# Tuning a nanobody against ribosomal protein bL21

An aspartate sits on a loop of bL21, a protein of the bacterial large ribosomal subunit, and a cluster of nanobody side chains surrounds it. Here bL21 is the target, and that 115-residue nanobody is the binder we follow. Every structure and every change in binding below is computed, and none is measured.

Target sequence: MHAIFKTGGKQYRVKAGDEFNVEKLADAEAGSEITFDSVLAVGDGDDIAVGQPLVEGATVKATVVDNHRGPKIIVFKKKRRKKYRKKQGHRQSFTRIRITDVVAG

Starting nanobody: EVQLVESGGGLVQTGDSLRLSCAASGSTSDIDSWAWFRQAPGKQRELVARVVKGEGTIYADFAKVRFTISRDTAKQTVYLQMSSLRPEDTAVYYCAVDIDDEKYWGQGTQVTVSS

Folding the sequences together gives this model.
Amino acid sequence: MHAIFKTGGKQYRVKAGDEFNVEKLADAEAGSEITFDSVLAVGDGDDIAVGQPLVEGATVKATVVDNHRGPKIIVFKKKRRKKYRKKQGHRQSFTRIRITDVVAG
Amino acid sequence: EVQLVESGGGLVQTGDSLRLSCAASGSTSDIDSWAWFRQAPGKQRELVARVVKGEGTIYADFAKVRFTISRDTAKQTVYLQMSSLRPEDTAVYYCAVDIDDEKYWGQGTQVTVSS
Repeated sequence: MHAIFKTGGKQYRVKAGDEFNVEKLADAEAGSEITFDSVLAVGDGDDIAVGQPLVEGATVKATVVDNHRGPKIIVFKKKRRKKYRKKQGHRQSFTRIRITDVVAG
Repeated sequence: EVQLVESGGGLVQTGDSLRLSCAASGSTSDIDSWAWFRQAPGKQRELVARVVKGEGTIYADFAKVRFTISRDTAKQTVYLQMSSLRPEDTAVYYCAVDIDDEKYWGQGTQVTVSS
């Protein structure tokens, strides 16, 4: 059973057991259970239900593994002249989740 | 500006159920998520449950079986249905909302579960 769901402005194709990073889920601690209801498609093999835009009743369940920040990145603004102002670093925050179940509608 | 008013707290016995309510007023159209937190004496405030608009629901591990968060969008109200209450659920329960990465808190409602 696979699904496509949306969180943090991104789409993910998943099945139970998959583990990956998503955009940080505020206040979600390790061990928390998440139920995503923004399911765009769900199916098994060639039998796939596609939402308009969401598949009614379908959910993706996950457990939070941990929260972490990505590597520091430095963002420079484009300038027309030779001197640039240095920008401060930015680190994106991520939540690592493990898919525990994919429920068709 | 948003204002949050919790209700439904009180003294109950082990095994009882209780429904908390949180009514929001003011600039409610900008709310991105609704949450319940709790703080027991001598412990850190901790998430109980959160509903993120258009994405889904998060439950803390201790709450995932016994507690249910829900919303009534027409009434601008979020609920926490608590069942099979235990003495360790004794805490002040806070409603919170997020608007543009800012968190706004209610005053809290006391839940006390006697053995």

Numbering runs sequentially along each chain, without an antibody scheme. The aspartate is the target's D27. The binder's F37 and L47 rest against it, R50 and K103 form salt bridges with it, and D98 puts a like charge nearby.

The binder's second complementarity-determining region (CDR2) runs alongside a target strand and the loop after it. Binder residues E55, T57 and Y59 pair backbone to backbone with the target's D37, T35 and E33, respectively, while I58 leans on the target's A28 and I34.

A script chooses the mutations. Each variant is built on, and compared with, the current lead, meaning the best design so far.

## 1. G54N

Does G54N raise predicted binding?

Result: It doesn't; it lowers it. In CDR2, the backbone of G54 hydrogen-bonds to the target's S38. The variant cannot be placed reliably on the target, so its contacts offer no explanation. The starting design remains the current lead.

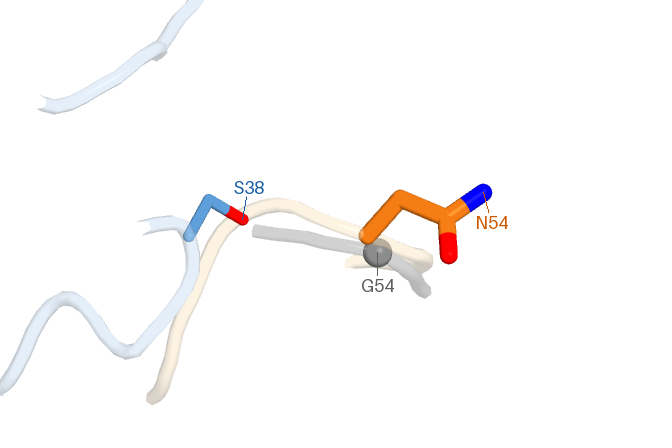
G54N beside the target's S38, with the old side chain in gray, the new one in orange and the target residue in blue. Dashes in these pictures mark polar contacts in a single prediction; only those that persist from model to model count as bonds in the text.

## 2. G54N/E55V

Tighter or looser binding after G54N/E55V?

Result: Tighter, by prediction, and both mutations carry forward. N54 keeps the bond to the target's S38. V55 trades glutamate's hydrogen bonds to the target's T7 and G8 for packing against F36, and still pairs with D37. Elsewhere, binder D61 meets target G31, and binder D98 is no longer close to D27.

Since G54N alone loses ground, E55V appears to make the difference. Valine may help by covering an aromatic surface and removing a negative charge near D37.

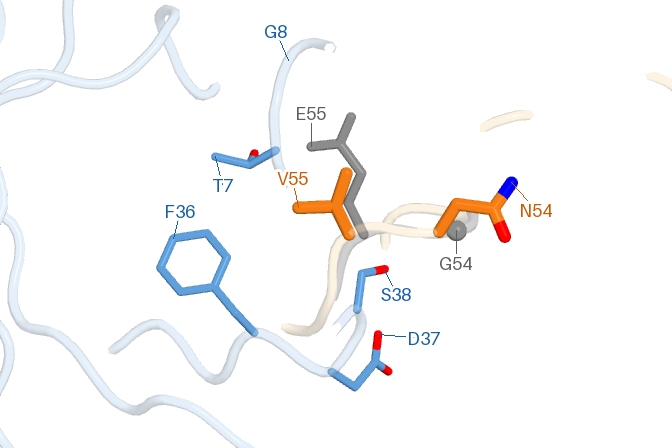
G54N/E55V with the target's T7, G8, F36, D37 and S38.

## 3. N54R/G56K

How would you describe the impact of N54R/G56K on binding?

Result: Strongly negative, the prediction says. In the current lead, G56 just grazes the target's T35, F36 and D37. Lysine may not fit there, but the variant has no dependable bound structure, and the two mutations cannot be separated.

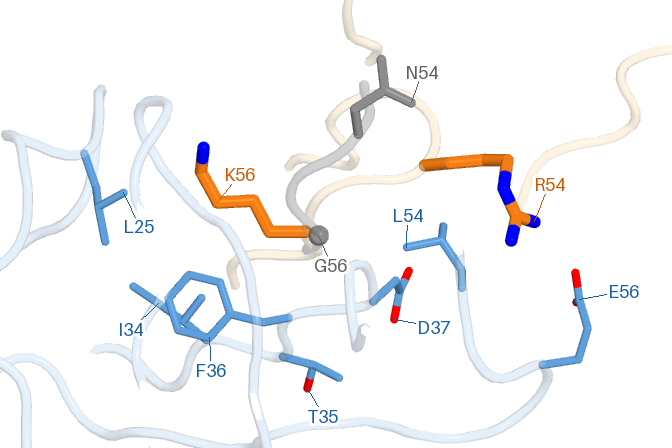
N54R/G56K near target residues including L25, I34, T35, F36 and D37.

## 4. V52I

Hypothetically, would V52I make this nanobody worse or better at binding?

Result: Better, as modelled, and it joins the current lead. In CDR2, V52 has no consistent target contact, whereas isoleucine lightly brushes the target's L25. The extra carbon may fill a little hydrophobic space, though so faint a contact is thin evidence.

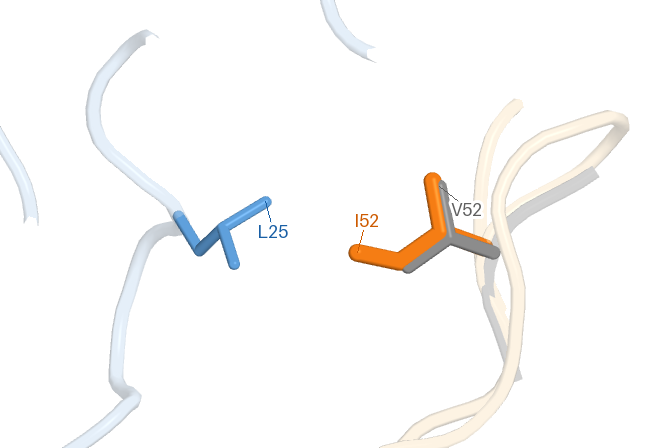
V52I next to the target's L25.

## 5. V55H/I58Q

True or false: V55H/I58Q strengthens binding to the target.

Result: False; predicted binding gets much weaker. Polar side chains replace the hydrophobic ones lying against the target's F36, A28 and I34, and no convincing complex emerges. Lost nonpolar packing is a plausible cause, at either position or both.

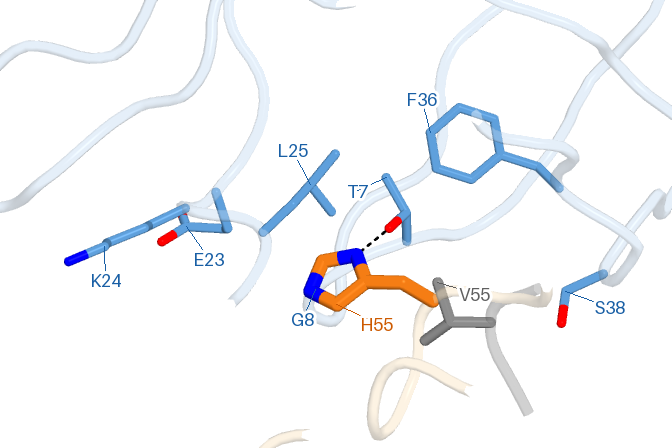
V55H among target residues including T7, G8, L25 and F36.

## 6. R50N/I58E

Could R50N/I58E give the binder a tighter hold on the target?

Result: No, a far looser hold is predicted. In the current lead, R50 of CDR2 bonds to the target's A26 backbone as well as pairing with D27. This variant removes that positive charge and puts a negative one in the position facing A28 and I34. Either could hurt, but its placement is too uncertain to tell.

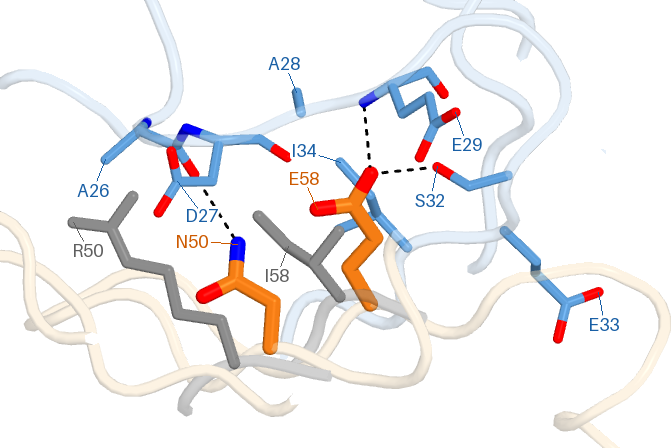
R50N/I58E with target residues including A26, D27, A28 and I34.

## 7. T28I

Does T28I raise binding?

Result: It doesn't; computed binding is about flat, and the current lead stays. Neither threonine nor isoleucine at this CDR1 position makes lasting contact with the target. The salt bridge between binder K103 and target D27 disappears, without an evident cost.

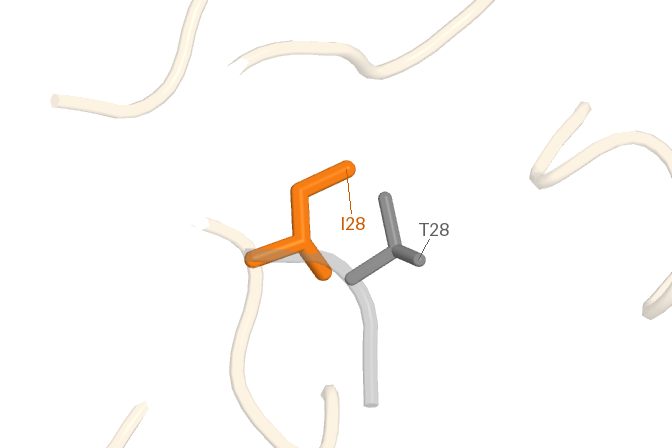
T28I, with no target residue close enough to draw.

## 8. T57K

Tighter or looser binding after T57K?

Result: Looser, in the model. The backbone hydrogen bond with the target's T35 survives, so the contacts don't explain the drop. Threonine branches close to the backbone and favors extended strands, so it may support this pairing better than lysine.

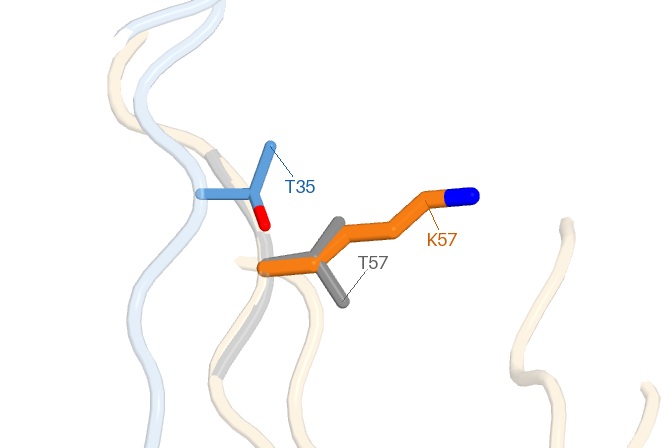
T57K beside the target's T35.

## 9. K103R

How would you describe the impact of K103R on predicted binding?

Result: Positive, most likely, and R103 carries forward. Both residues at this CDR3 position form a salt bridge with the target's D27. Arginine's flat guanidinium group offers more ways to hydrogen-bond to a carboxylate, which may make the same pairing more favorable.

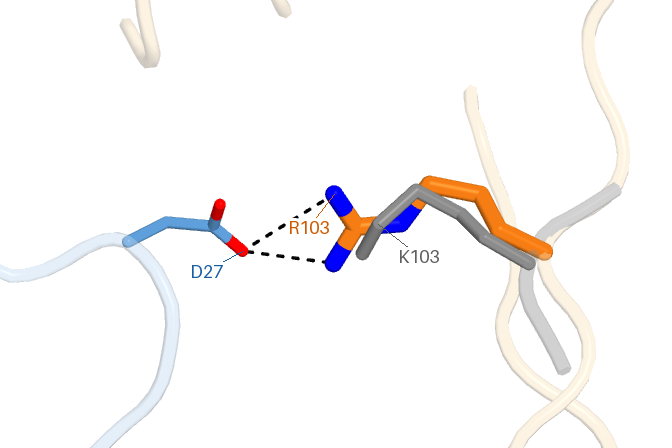
K103R with the target's D27.

## 10. Y59F

Would Y59F make this nanobody worse or better at binding?

Result: Neither, as computed, so tyrosine stays. Phenylalanine lacks the ring hydroxyl but preserves the backbone hydrogen bond with the target's E33. That suggests the hydroxyl contributes little here.

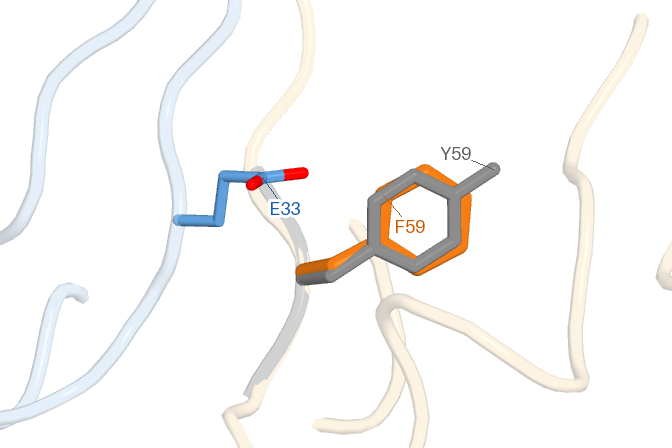
Y59F alongside the target's E33.

## 11. R50L/N54Y

True or false: R50L/N54Y strengthens binding.

Result: False; modelled binding gets far weaker. L50 only skims the target's A26 and D27, losing arginine's hydrogen bond and salt bridge. Binder D61 also parts from target G31. Y54 retains the backbone bond to the target's S38, so R50L is the likelier culprit, though it is not tested alone.

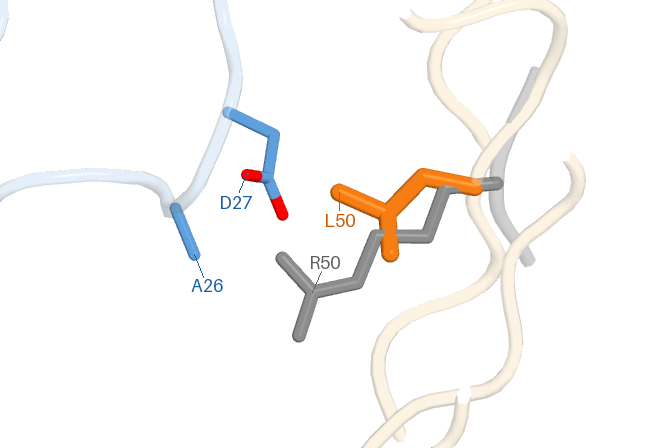
R50L beside the target's A26 and D27.

## 12. R50V/R103H

Could R50V/R103H give the binder a tighter hold?

Result: No, the expected hold is much looser. Both salt bridges to the target's D27 go, replaced by packing from V50 and a hydrogen bond from H103. Binder F37, Y59 and D61 also lose their contacts with target D27, E33 and G31, respectively. Although I52 settles against the target's L25, that apparently cannot offset the wider losses.

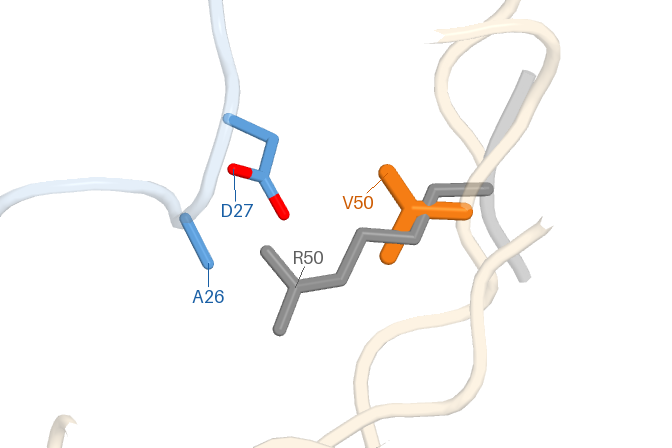
R50V with the target's A26 and D27.

## 13. V55R/I58L

Does V55R/I58L raise binding?

Result: It doesn't; predicted binding is roughly level, and neither mutation is kept. L58 covers the target's A28 and I34 as isoleucine does. R55 gives up the target's F36 and D37, instead hydrogen-bonding to T7 and the backbones of E23 and K24 while lying against E23 and L25. Binder N54 loses its bond to target S38. The gains and losses may simply cancel.

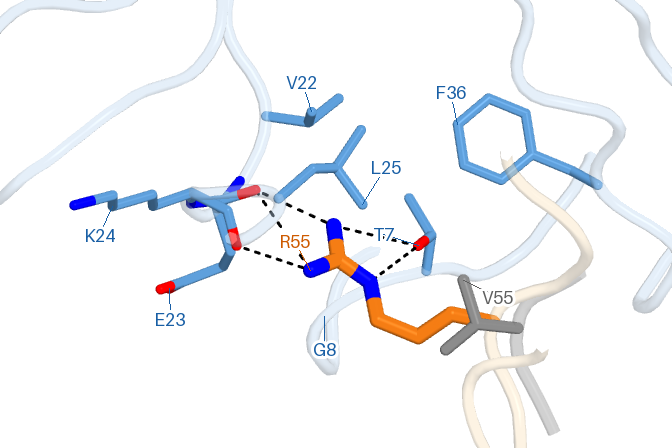
V55R among target residues including T7, E23, K24, L25 and F36.

## 14. T57H

Tighter or looser binding after T57H?

Result: Looser, by prediction. Histidine keeps the backbone pairing with the target's T35 and even adds packing and another hydrogen bond there. More contacts need not mean a better design. As with lysine, giving up threonine's strand preference may matter more.

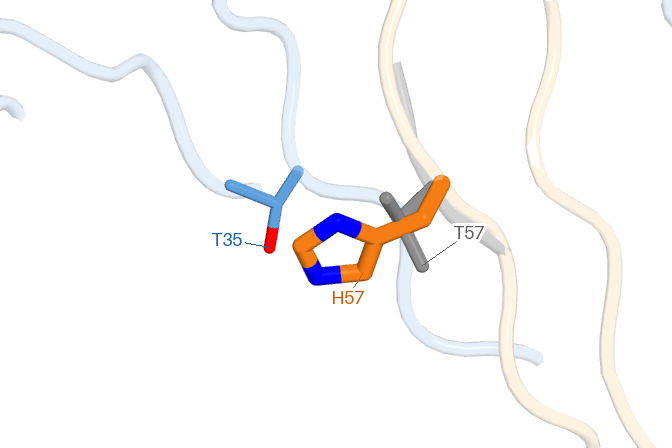
T57H next to the target's T35.

## 15. V55H

How would you describe the impact of V55H alone?

Result: Sharply negative for computed binding. Histidine leaves the target's F36 and D37 to rest against G8 and L25, with a backbone hydrogen bond to T7. Binder N54 also lets go of target S38. The R55 variant suffers the same losses, so histidine's replacement contacts presumably compensate less well.

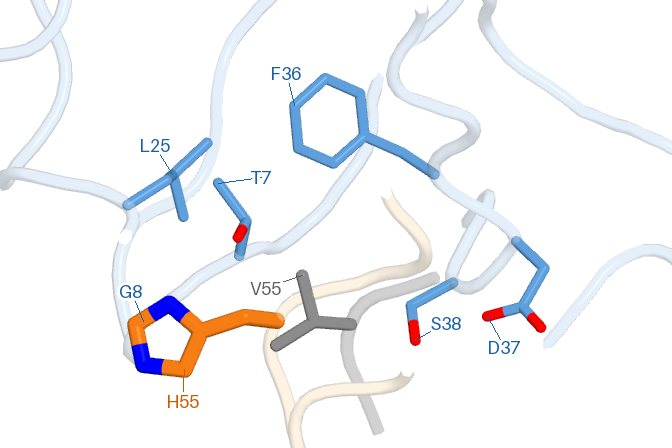
V55H with the target's T7, G8, L25, F36, D37 and S38.

## 16. R103L

Hypothetically, would R103L make binding worse or better?

Result: Much worse, as modelled. Leucine cannot form a salt bridge and hardly reaches the target's D27. Lost charge pairing seems a likely cause, but T28I loses the lysine bridge without penalty, so simply having a positive charge nearby may also count.

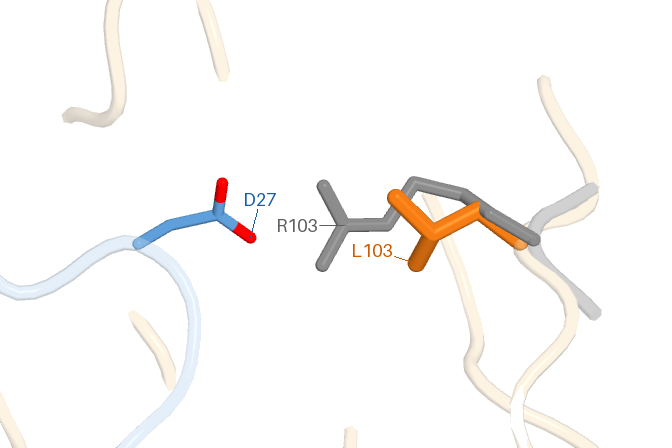
R103L near the target's D27, with the old binder laid onto the new pose.

## 17. G56P

True or false: G56P strengthens binding.

Result: False; predicted binding falls steeply, and the variant finds no trustworthy position on the target. G56 lies between two binder residues that pair with the target's backbone. Proline's rigid ring could distort that stretch or crowd the target.

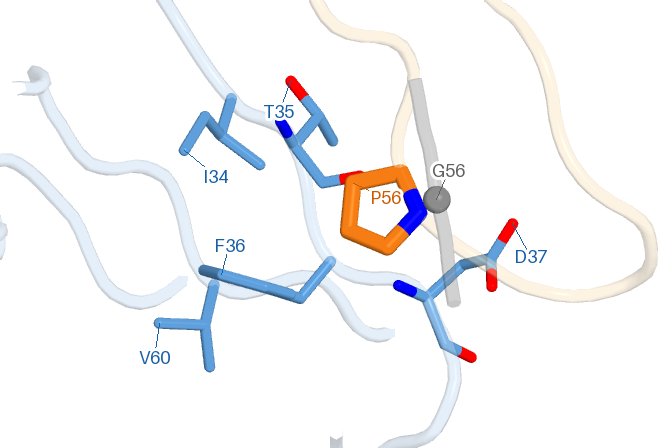
G56P laid onto the earlier design's pose, with the target's I34, T35, F36, D37 and V60.

## 18. G56E/Y59N

Could G56E/Y59N give the binder a tighter hold?

Result: No, the computed hold is far looser. E56 hydrogen-bonds to the target's T7 and presses against F36, while binder V55 loses F36 and N54 loses its bond to S38. N59 still pairs with the target's E33. Glutamate may be displacing its neighbors, though losing the aromatic ring at binder position 59 could also contribute.

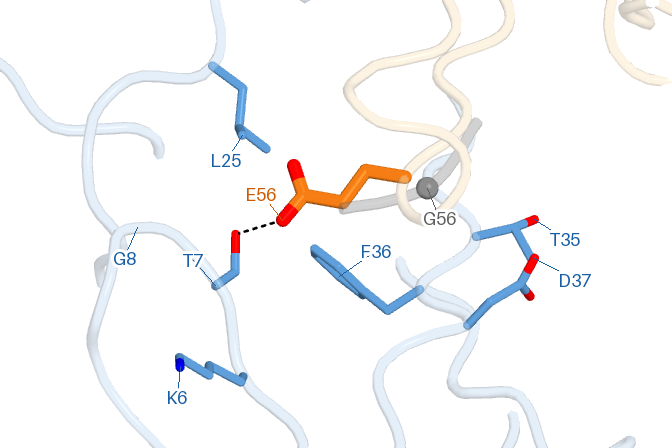
G56E among target residues including T7, T35, F36 and D37.

## The best design

The best design overall comes from variant 9 and carries V52I/G54N/E55V/K103R. It is predicted to bind far better than the start, with a confidently modelled interface.

Final sequence: EVQLVESGGGLVQTGDSLRLSCAASGSTSDIDSWAWFRQAPGKQRELVARVIKNVGTIYADFAKVRFTISRDTAKQTVYLQMSSLRPEDTAVYYCAVDIDDERYWGQGTQVTVSS

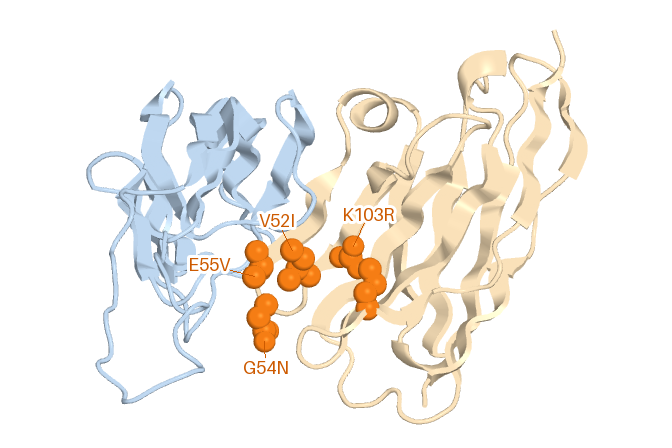
The whole final complex, with the target in pale blue, the binder in pale orange and side chains that differ from the start as orange spheres.

## What this target wants from a binder

The predictions favor positive charge around the target's D27, supplied by arginines at binder positions 50 and 103, with framework residues F37 and L47 packed alongside. Every variant that removes either arginine fares much worse, although R50 is never changed alone.

They also favor a CDR2 that pairs with the target's backbone at E33, T35 and D37. On the binder, that means keeping a small glycine at 56 and a strand-friendly threonine at 57, while either tyrosine or phenylalanine serves at 59. Aliphatic side chains complete the fit: valine at 55 against the target's F36, isoleucine at 58 against A28 and I34, and isoleucine at 52 near L25. Arginine at 55 with leucine at 58 is tolerated, without gain.

The predictions argue against histidine at binder position 55, proline at 56, and lysine or histidine at 57. Long charged side chains at 56 and polar ones at 58 also look unfavorable, though that evidence comes only from paired mutations.